The binding site on this target sets two chemical problems side by side. One part is greasy and partly aromatic, built around Phe8, Phe87, Leu62 and Val10, and it needs well-fitted nonpolar side chains. Around it lie basic residues, Arg6, Arg12, Lys18 and Arg43, which call for acids. Between them runs a tail rich in glycine, from Val90 to Pro95, that offers little beyond its backbone.

The target is the molybdopterin synthase sulfur carrier subunit from Archaea, a small ubiquitin-like protein of molybdenum cofactor synthesis. The binder is an antibody Fv. Its residues carry the prefix H: (heavy chain) or L: (light chain), and target residues carry none. Numbering runs sequentially along each chain as shown. Structures and effects alike are calculated, not measured by experiment.

Target sequence: MRVTVRFFAVYRDIAGGKEQQIEFDAHASVETLLEALFRRSPRLRQEIVDDDGNLREYVGVLANGRHVRDLKGLPTPLADGDVVSLFPPVAGGTP

Starting design: VH: QVQLVQSGAEVKKPGASVKVSCKASGYTDDDYYIHWVRQAPGQRLEWMGDILYDLGWTGYNQKFKGRVTITRDTSASTAYMELSSLRSEDTAVYYCARDDDGDDVSWGQGTLVTVSS VL: DIVMTQSPLSLPVTPGEPASISCRSRQSLLYADEFLFLAWYLQKPGQSPQLLIYKASNRDSGVPDRFSGSGSGTDFTLKISRVEAEDVGVYYCFQSVTLPATFGGGTKLEIK

Predicted structure:
């Protein structure tokens, strides 16, 4: 299964692009997606999760347009073709 | 070249609402922010909020949350800002600004909203 | 809210001479140890604002190289090496690192 990660604002600079495709053999969650992403783009880890692995306050993590805090949080399951959008708690794209 | 055209000037009474439109034309993708900024006479610019146009995700200045609603219509390439429960202090020029990935910001021409009894 | 303090409030300048505008934020504008979320805008009389400088020091496309920005953390400076008549207007610094985004109080540049 394949999930698209879309980056916005300064996350594009850190990740080096507007999106990535991440493939999974079986089941995926927002958490497993983020872990795979952090292996590719290690600098994103400290911007998105704290030292305990919890999602930092006000970070945008949308699964198919809904914030994961309104879903199951990091355990939220993902399906083939899902889109996860990531954006920082800043105003606009870049200053 | 992106151009932003805002709706025309409005005169309102206290307690009413106003909805200002901001139409983008020219080459545009959907992955930009639209900011709303106002300027009362003789005052500094004041950021009201934004919308990540593609996703419809909004951020608000808490000063206005509860009175400001920012929306968009992707089929019309148009963003909207609605301000409710108007007061005389809301008399200002209201601007939209398009922020396309950081280094390119375009501004609308501004919309004067006058609130008077 | 991050308070942004500009000085001077009014700046009369003789054409051809340099100008310097200060902006101080109460909190650091540094994001991810790398990105400074500080911009400079010029609002000419009767016009919408226009971007001059982004990320503290990068000139926007089409901005003359007589404009330069510098600074770090909480102290930022906009310099105009040789002021021209077209440079008159109000200059605003702007932070977007923390919601709500906030503007400085403005510096009115005038020709004397």
């Amino acid at each position: 299964m394949r999930v698209t990660v879309r980056f916005f604002a300064v996350y594009r600079d850190i990740a080096g692009g507007k999106e990535q495709q991440i493939e999974f053999d079986a089941h995926a969650s927002v958490e497993t997606l983020l872990e795979a992403l952090f292996r590719r783009s290690p600098r994103l880890r400290q911007e998105i999760v704290d030292d305990d692995g919890n999602l930092r306050e006000y970070v945008g993590v949308l699964a198919n347009g809904r914030h994961v805090r309104d879903l199951k949080g990091l355990p939220t399951p993902l399906a083939d073709g899902d889109v996860v959008s990531l954006f920082p708690p800043v105003a606009g794209g870049t200053p | 070249q992106v151009q932003l055209v805002q709706s025309g000037a409005e005169v309102k009474k206290p307690g009413a609402s106003v909805k200002v439109s901001c139409k983008a034309s020219g080459y545009t993708d959907d992955d930009y922010y639209i900011h709303w900024v106002r300027q009362a006479p003789g005052q500094r610019l004041e950021w009201m909020g934004d919308i990540l146009y593609d996703l419809g995700w909004t951020g608000y200045n808490q000063k206005f949350k509860g009175r400001v609603t920012i929306t968009r219509d992707t089929s019309a390439s148009t963003a909207y800002m609605e301000l409710s429960s108007l007061r005389s202090e809301d008399t200002a020029v209201y601007y939209c600004a398009r922020d396309d990935d950081g280094d390119d910001v375009s501004w609308g021409q501004g919309t004067l909203v006058t609130v008077s009894s | 809210d991050i308070v942004m303090t500009q000085s001077p409030l009014s700046l009369p300048v003789t054409p051809g001479e340099p100008a310097s505008i200060s902006c101080r934020s109460r909190q650091s504008l540094l994001y991810a140890d790398e990105f400074l979320f500080l911009a400079w805008y010029l609002q000419k009389p009767g016009q919408s604002p226009q971007l001059l400088i982004y990320k503290a020091s990068n000139r926007d496309s089409g901005v003359p190289d007589r404009f330069s920005g510098s600074g770090s953390g909480t102290d930022f400076t906009l310099k105009i090496s040789r002021v021209e008549a077209e440079d008159v207007g109000v200059y605003y610094c702007f932070q977007s690192v923390t919601l709500p985004a906030t503007f400085g109080g403005g510096t009115k540049l005038e020709i004397k």

The starting design is the first current lead. In its model, H:Asp31 and H:Asp101 form salt bridges with Arg12, H:Asp54 pairs with Arg6, and L:Glu34 pairs with Arg43. H:Leu52, H:Leu55 and H:Trp57 cover the greasy patch.

## Round 1: H:Tyr33 and L:Tyr54

The edits are H:Tyr33→Arg + L:Tyr54→Arg. H:Tyr33, in CDR-H1, lies against Gly92 and Gly93. L:Tyr54, in the framework, sits at the margin near Pro95.

The predicted effect is negative, and the current lead stands. H:Arg33 makes only slight contact with Ala9 and Ala91, while L:Arg54 has no lasting contact. The side-chain hydrogen bonds from H:Asp50 and H:Asp99 to the tail backbone also disappear. Loss of the aromatic surface at H:33 is a likely contributor, though the pair cannot be separated.

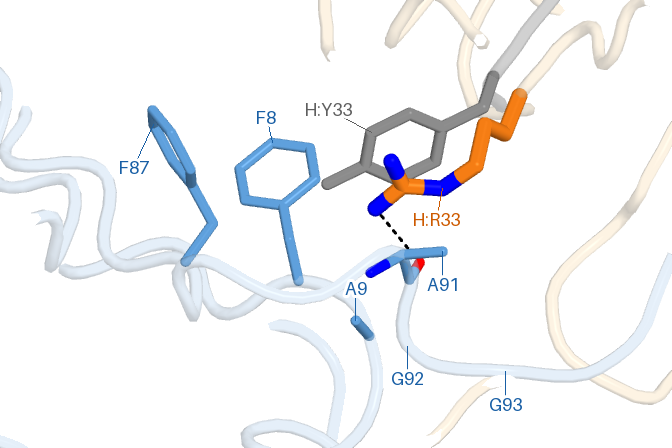
Close-up of H:Tyr33→Arg beside Phe8, Ala9, Phe87, Ala91, Gly92 and Gly93, with the old side chain gray, the new one orange and the target's residues blue. Throughout, dashed lines are the polar contacts of just the one model drawn; a bond that most other predictions lack is treated as absent in the text.

## Round 2: H:Tyr33 and H:Asp50

The edits are H:Tyr33→Asp + H:Asp50→Arg. H:Tyr33 again starts against Gly92 and Gly93. H:Asp50, in CDR-H2, uses its side chain to hydrogen-bond the backbone of Gly92.

This pair is predicted to be very harmful, so neither edit is kept. H:Asp33 holds no stable contact, H:Arg50 only grazes Val90, and the modelled binding position moves. The short acid probably cannot replace the tyrosine ring, but the share owed to each edit is unknown.

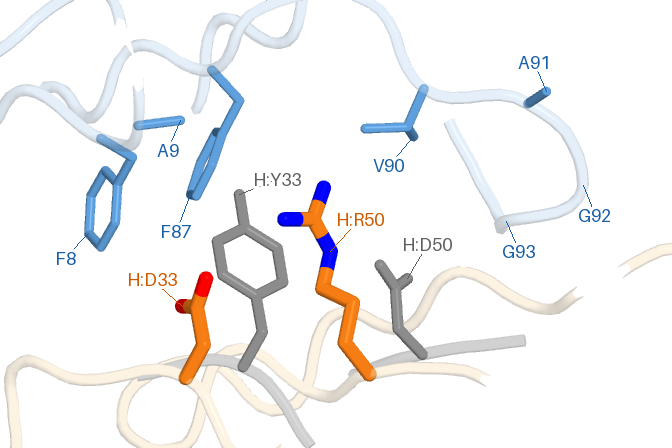
Close-up of H:Tyr33→Asp + H:Asp50→Arg with Phe8, Ala9, Phe87, Val90, Ala91, Gly92 and Gly93.

## Round 3: H:Leu52

The edit is H:Leu52→Ile. This CDR-H2 leucine rests on Phe8 and Phe87, in the middle of the greasy patch.

Predicted binding is improved, and H:Ile52 enters the current lead. The new side chain touches the same two phenylalanines. Nearby, H:Tyr33 gains contact with Ala9 and H:Leu55 with Ser85. Since the two residues are equal in size and greasiness, the gain may come from the different branching, which could fit the patch better.

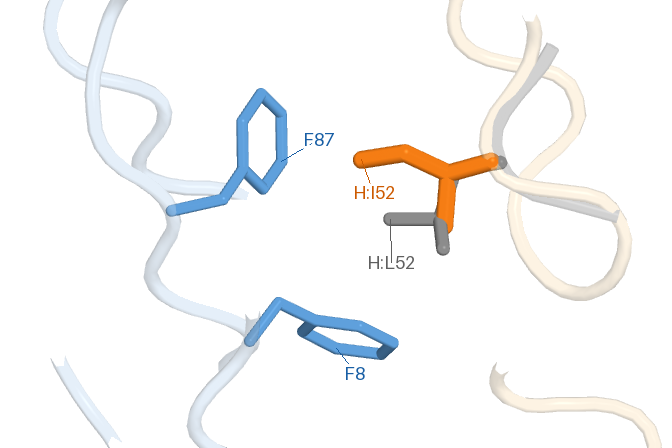
Close-up of H:Leu52→Ile against Phe8 and Phe87.

## Round 4: L:Tyr31

The edit is L:Tyr31→Ile. In CDR-L1, the tyrosine touches Val10, Glu47 and Val90, and it hydrogen-bonds Glu47.

The edit is predicted to be helpful and joins the current lead. L:Ile31 keeps its contacts with Val10 and Glu47 but gives up the hydrogen bond and Val90. Across the interface, H:Tyr33 now reaches Phe8 and Ala91, and its side chain hydrogen-bonds the backbone of Ala9. A compact, greasy residue plausibly suits Val10 well enough to outweigh the lost polar contact.

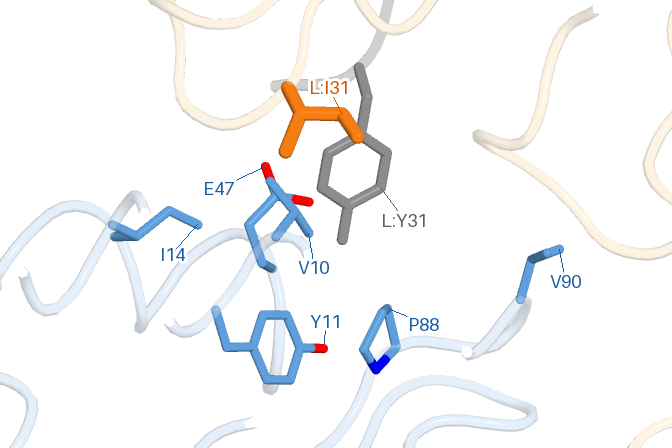
Close-up of L:Tyr31→Ile with Val10, Tyr11, Ile14, Glu47, Pro88 and Val90.

## Round 5: H:Tyr33 and H:Asp50

The edits are H:Tyr33→Glu + H:Asp50→Asn. In the current lead, H:Tyr33 touches Phe8, Ala91 and Gly92 and bonds to the backbone of Ala9. The side chain of H:Asp50 bonds to the backbone of Ala91 and Gly92.

Predicted binding is reduced, and the lead does not change. H:Glu33 keeps only Ala91. H:Asn50 still hydrogen-bonds the tail, now at the backbone of Val90 and Ala91. With polar contact preserved at H:50, the lost aromatic contact at H:33 is the likelier cause, though the pair does not prove it.

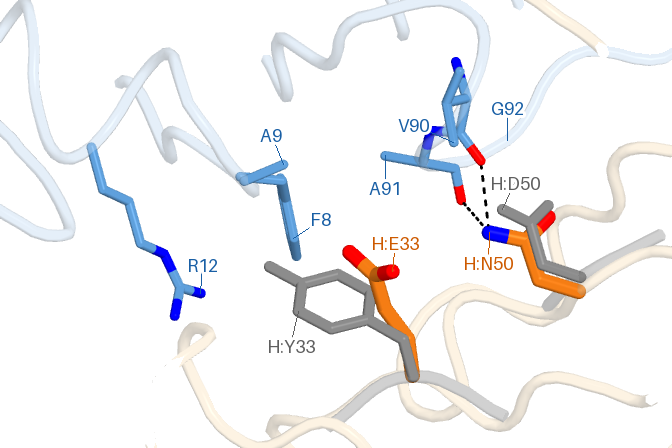
Close-up of H:Tyr33→Glu + H:Asp50→Asn with Phe8, Ala9, Arg12, Val90, Ala91 and Gly92.

## Round 6: H:Gly102 and L:Phe37

The edits are H:Gly102→Ser + L:Phe37→Leu. H:Gly102, in CDR-H3, comes only marginally close to Thr94. L:Phe37, in CDR-L1, touches Val10 and Gly93.

The predicted effect is positive, and both edits are carried forward. The contacts do not explain why: H:Ser102 has no stable contact, L:Leu37 keeps Val10 but not Gly93, and H:Asp99 and L:Tyr54 both move off Thr94. Which edit helps remains open.

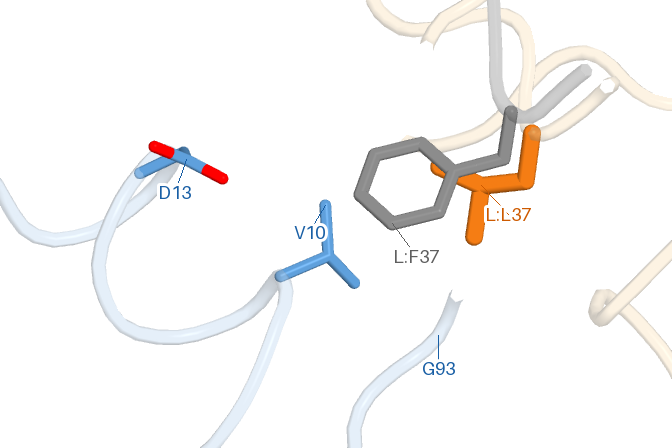
Close-up of L:Phe37→Leu with Val10, Asp13 and Gly93.

## Round 7: H:Leu55

The edit is H:Leu55→Tyr. This CDR-H2 leucine sits on Phe8 and Phe87, next to H:Asp54 and its salt bridge with Arg6.

The edit is predicted to be harmful, and H:Leu55 stays. Yet H:Tyr55 makes more contacts of its own, adding Leu62, Gly65 and Ser85, with a hydrogen bond to Ser85. The cost appears around it: H:Asp54 loses Arg6, H:Asp31 loses Lys18, and H:Ile52 leaves Phe8. The larger side chain probably disturbs its neighbors more than its new contacts repay.

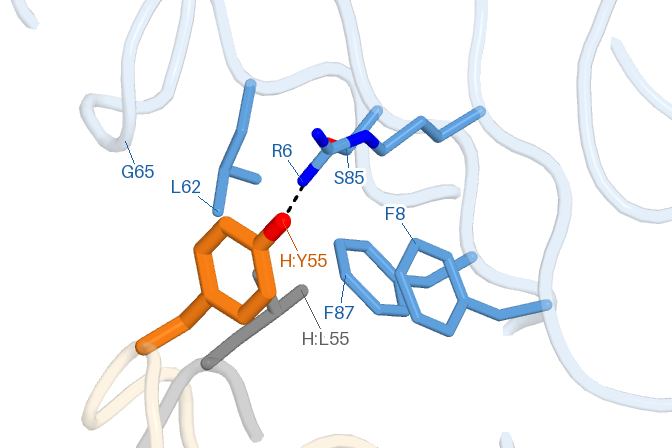
Close-up of H:Leu55→Tyr with Arg6, Phe8, Leu62, Gly65, Ser85 and Phe87.

## Round 8: H:Leu55

The edit is H:Leu55→Ile, at the same position over Phe8 and Phe87.

Predicted binding is essentially unchanged, and the current lead is retained. H:Ile55 keeps Phe8 but loses Phe87. A small aliphatic side chain of either shape seems adequate here.

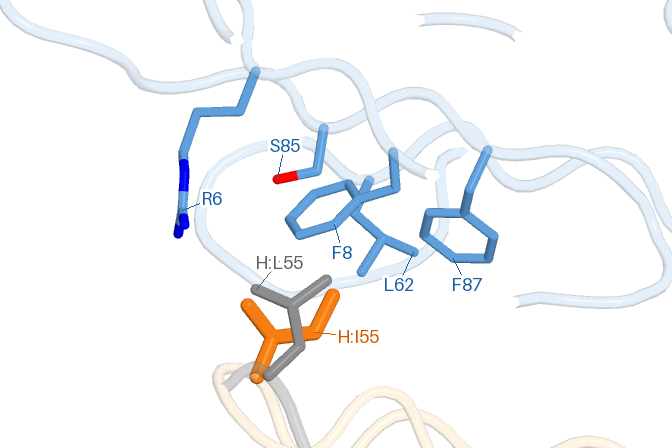
Close-up of H:Leu55→Ile with Arg6, Phe8, Leu62, Ser85 and Phe87.

## Round 9: H:Ile52 and L:Leu99

The edits are H:Ile52→Phe + L:Leu99→Phe. H:Ile52 touches Phe8, Phe87 and Ala91. L:Leu99, in CDR-L3, rests on Tyr58.

Predicted binding is strongly reduced, and both edits are dropped. H:Phe52 loses Ala91, whereas L:Phe99 adds Pro89 and Val90 to Tyr58. Two side-chain hydrogen bonds to the target backbone vanish: H:Tyr33 to Ala9 and H:Asp50 to Ala91. Added bulk may upset the fit, but the harm cannot be assigned to one ring.

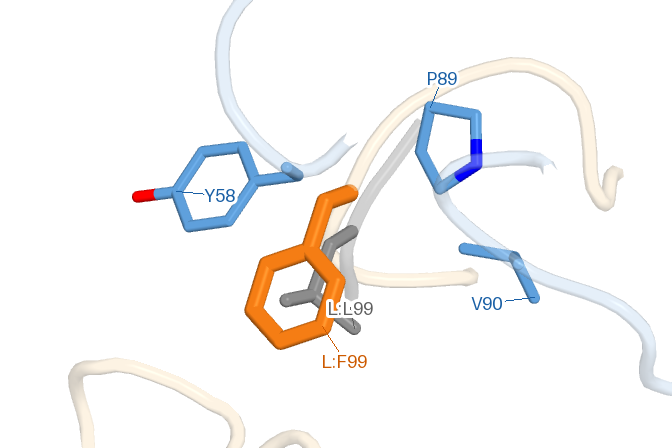
Close-up of L:Leu99→Phe with Tyr58, Pro89 and Val90.

## Round 10: H:Leu55 and L:Phe94

The edits are H:Leu55→Phe + L:Phe94→Arg. H:Leu55 covers Phe8 and Phe87. L:Phe94, in CDR-L3, lies against Thr94 and Pro95.

The predicted effect is strongly negative, leaving the lead as it was. H:Phe55 adds Leu62, and L:Arg94 keeps its old contacts while its side chain hydrogen-bonds the backbone of Gly93. Even so, H:Asp54 loses Arg6, H:Asp31 trades Lys18 for Arg6, and H:Ile52 leaves Phe8. As with tyrosine at H:55, a bulky ring may crowd out the neighboring acid, but the arginine edit could share the blame.

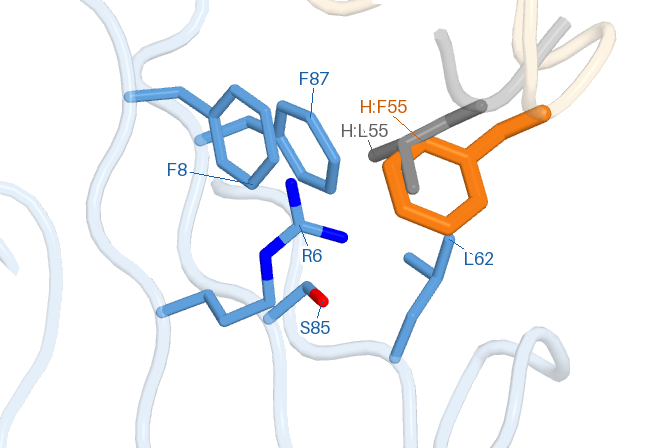
Close-up of H:Leu55→Phe with Arg6, Phe8, Leu62, Ser85 and Phe87.

## Round 11: H:Asp99

The edit is H:Asp99→Asn. In CDR-H3, the aspartate touches Gly92, and its side chain hydrogen-bonds the backbone of Thr94.

The edit is predicted to be harmless, with no gain to carry forward. H:Asn99 hydrogen-bonds the backbone of both Gly92 and Thr94 and also touches Thr94 and Pro95. The charge is probably dispensable because the aspartate has no salt bridge here, and an amide can also bond to backbone.

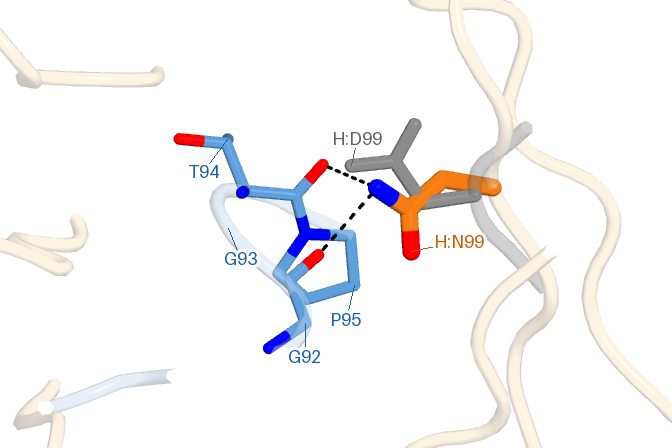
Close-up of H:Asp99→Asn with Gly92, Gly93, Thr94 and Pro95.

## Round 12: L:Leu37

The edit is L:Leu37→Thr. The leucine, in CDR-L1, touches Val10 alone.

Predicted binding stays level, and the lead keeps leucine. L:Thr37 holds Val10 and regains Gly93, while L:Leu51 loses Thr94. This spot appears to tolerate a modest change in polarity.

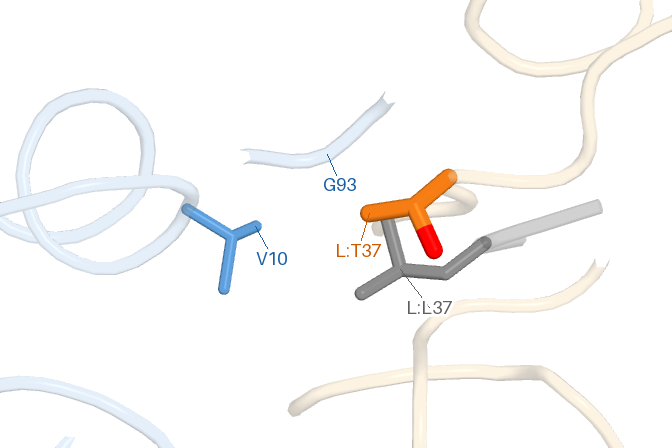
Close-up of L:Leu37→Thr with Val10 and Gly93.

## Round 13: H:Asp50

The edit is H:Asp50→Leu, tried alone. The aspartate's side chain hydrogen-bonds the backbone of Ala91.

Predicted binding is reduced, so H:Asp50 remains. H:Leu50 rests on Val90, and the hydrogen bond from H:Tyr33 to the backbone of Ala9 is lost too. The likely reason is that leucine's side chain cannot hydrogen-bond the tail.

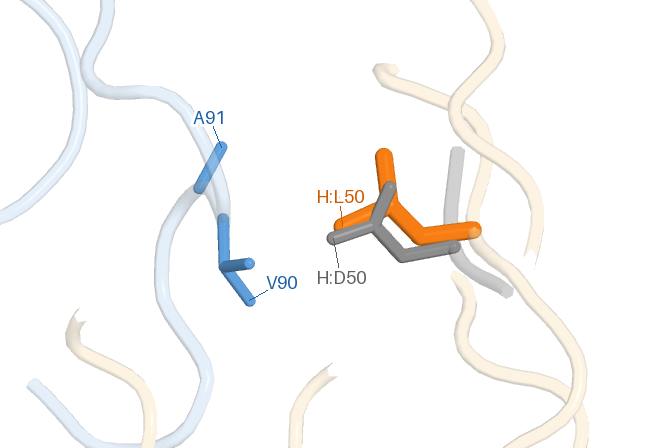
Close-up of H:Asp50→Leu with Val90 and Ala91.

## Round 14: H:Ile52 and H:Leu55

The edits are H:Ile52→Leu + H:Leu55→Ile. H:Ile52 touches Phe8, Phe87 and Ala91, and H:Leu55 touches the two phenylalanines.

The pair is predicted to be harmful and is not kept. H:Leu52 loses Ala91, H:Ile55 loses Phe87, and H:Tyr33 loses both Gly92 and its bond to Ala9. Because H:Leu55→Ile alone is neutral, the return to leucine at H:52 is the likelier cause, in line with round 3.

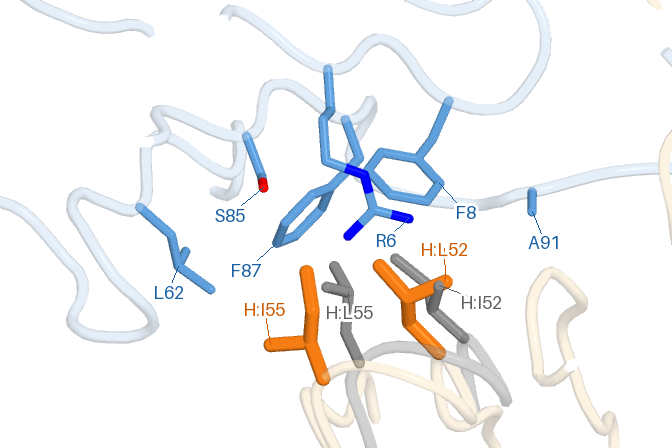
Close-up of H:Leu55→Ile + H:Ile52→Leu with Arg6, Phe8, Leu62, Ser85, Phe87 and Ala91.

## Round 15: H:Asp54 and L:Ile31

The edits are H:Asp54→Tyr + L:Ile31→Asn. H:Asp54 forms the salt bridge with Arg6, and L:Ile31 touches Val10 and Glu47.

The predicted effect is strongly negative, and the current lead survives. The model gives no trustworthy placement for this variant, so its new contacts cannot be read. Losing the acid opposite Arg6 and the greasy contact with Val10 could both matter.

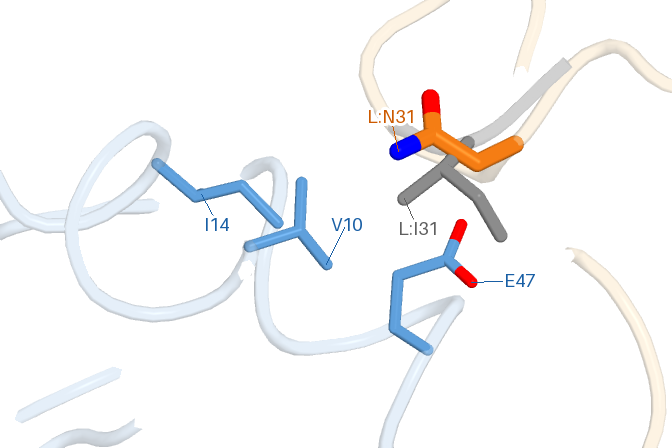
Close-up of L:Ile31→Asn, laid onto the earlier design's pose, with Val10, Ile14 and Glu47.

## The final design

The overall best is the lead from round 6, carrying H:Leu52→Ile, L:Tyr31→Ile, H:Gly102→Ser and L:Phe37→Leu. Its predicted improvement over the start is large, and its modelled interface is confident.

Final design: VH: QVQLVQSGAEVKKPGASVKVSCKASGYTDDDYYIHWVRQAPGQRLEWMGDIIYDLGWTGYNQKFKGRVTITRDTSASTAYMELSSLRSEDTAVYYCARDDDSDDVSWGQGTLVTVSS VL: DIVMTQSPLSLPVTPGEPASISCRSRQSLLIADEFLLLAWYLQKPGQSPQLLIYKASNRDSGVPDRFSGSGSGTDFTLKISRVEAEDVGVYYCFQSVTLPATFGGGTKLEIK

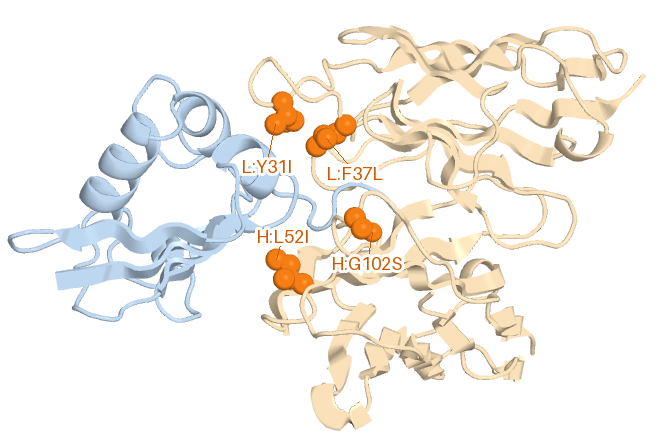
The whole final complex, with the target pale blue, the binder pale orange and the side chains that differ from the start shown as orange spheres.

## What this target asks of a binder

The predictions favor a compact aliphatic center on Phe8 and Phe87. At H:52, isoleucine beats leucine, and phenylalanine appears only in a losing pair. At H:55, leucine and isoleucine serve equally; tyrosine alone is harmful, and phenylalanine fails in company. H:Trp57 completes this patch but is never varied.

Tyrosine is the favored choice at H:33, where arginine, aspartate and glutamate all lose, though always beside a second edit. At H:50 the tail favors aspartate: leucine alone is harmful, while arginine and asparagine are tested only in pairs. H:99 accepts aspartate or asparagine.

Acids suit the basic rim. H:Asp54 faces Arg6, H:Asp31 faces Arg12 and Lys18, H:Asp101 faces Arg12, and L:Glu34 faces Arg43. Only H:Asp54 is edited directly, in a pair, so the case for the others rests on their modelled contacts.

On the light chain, L:31 favors isoleucine over tyrosine beside Val10, with asparagine doubtful. L:37 takes leucine or threonine. The predictions advise against bulky rings at H:55, loss of the tyrosine at H:33, and a purely greasy side chain at H:50.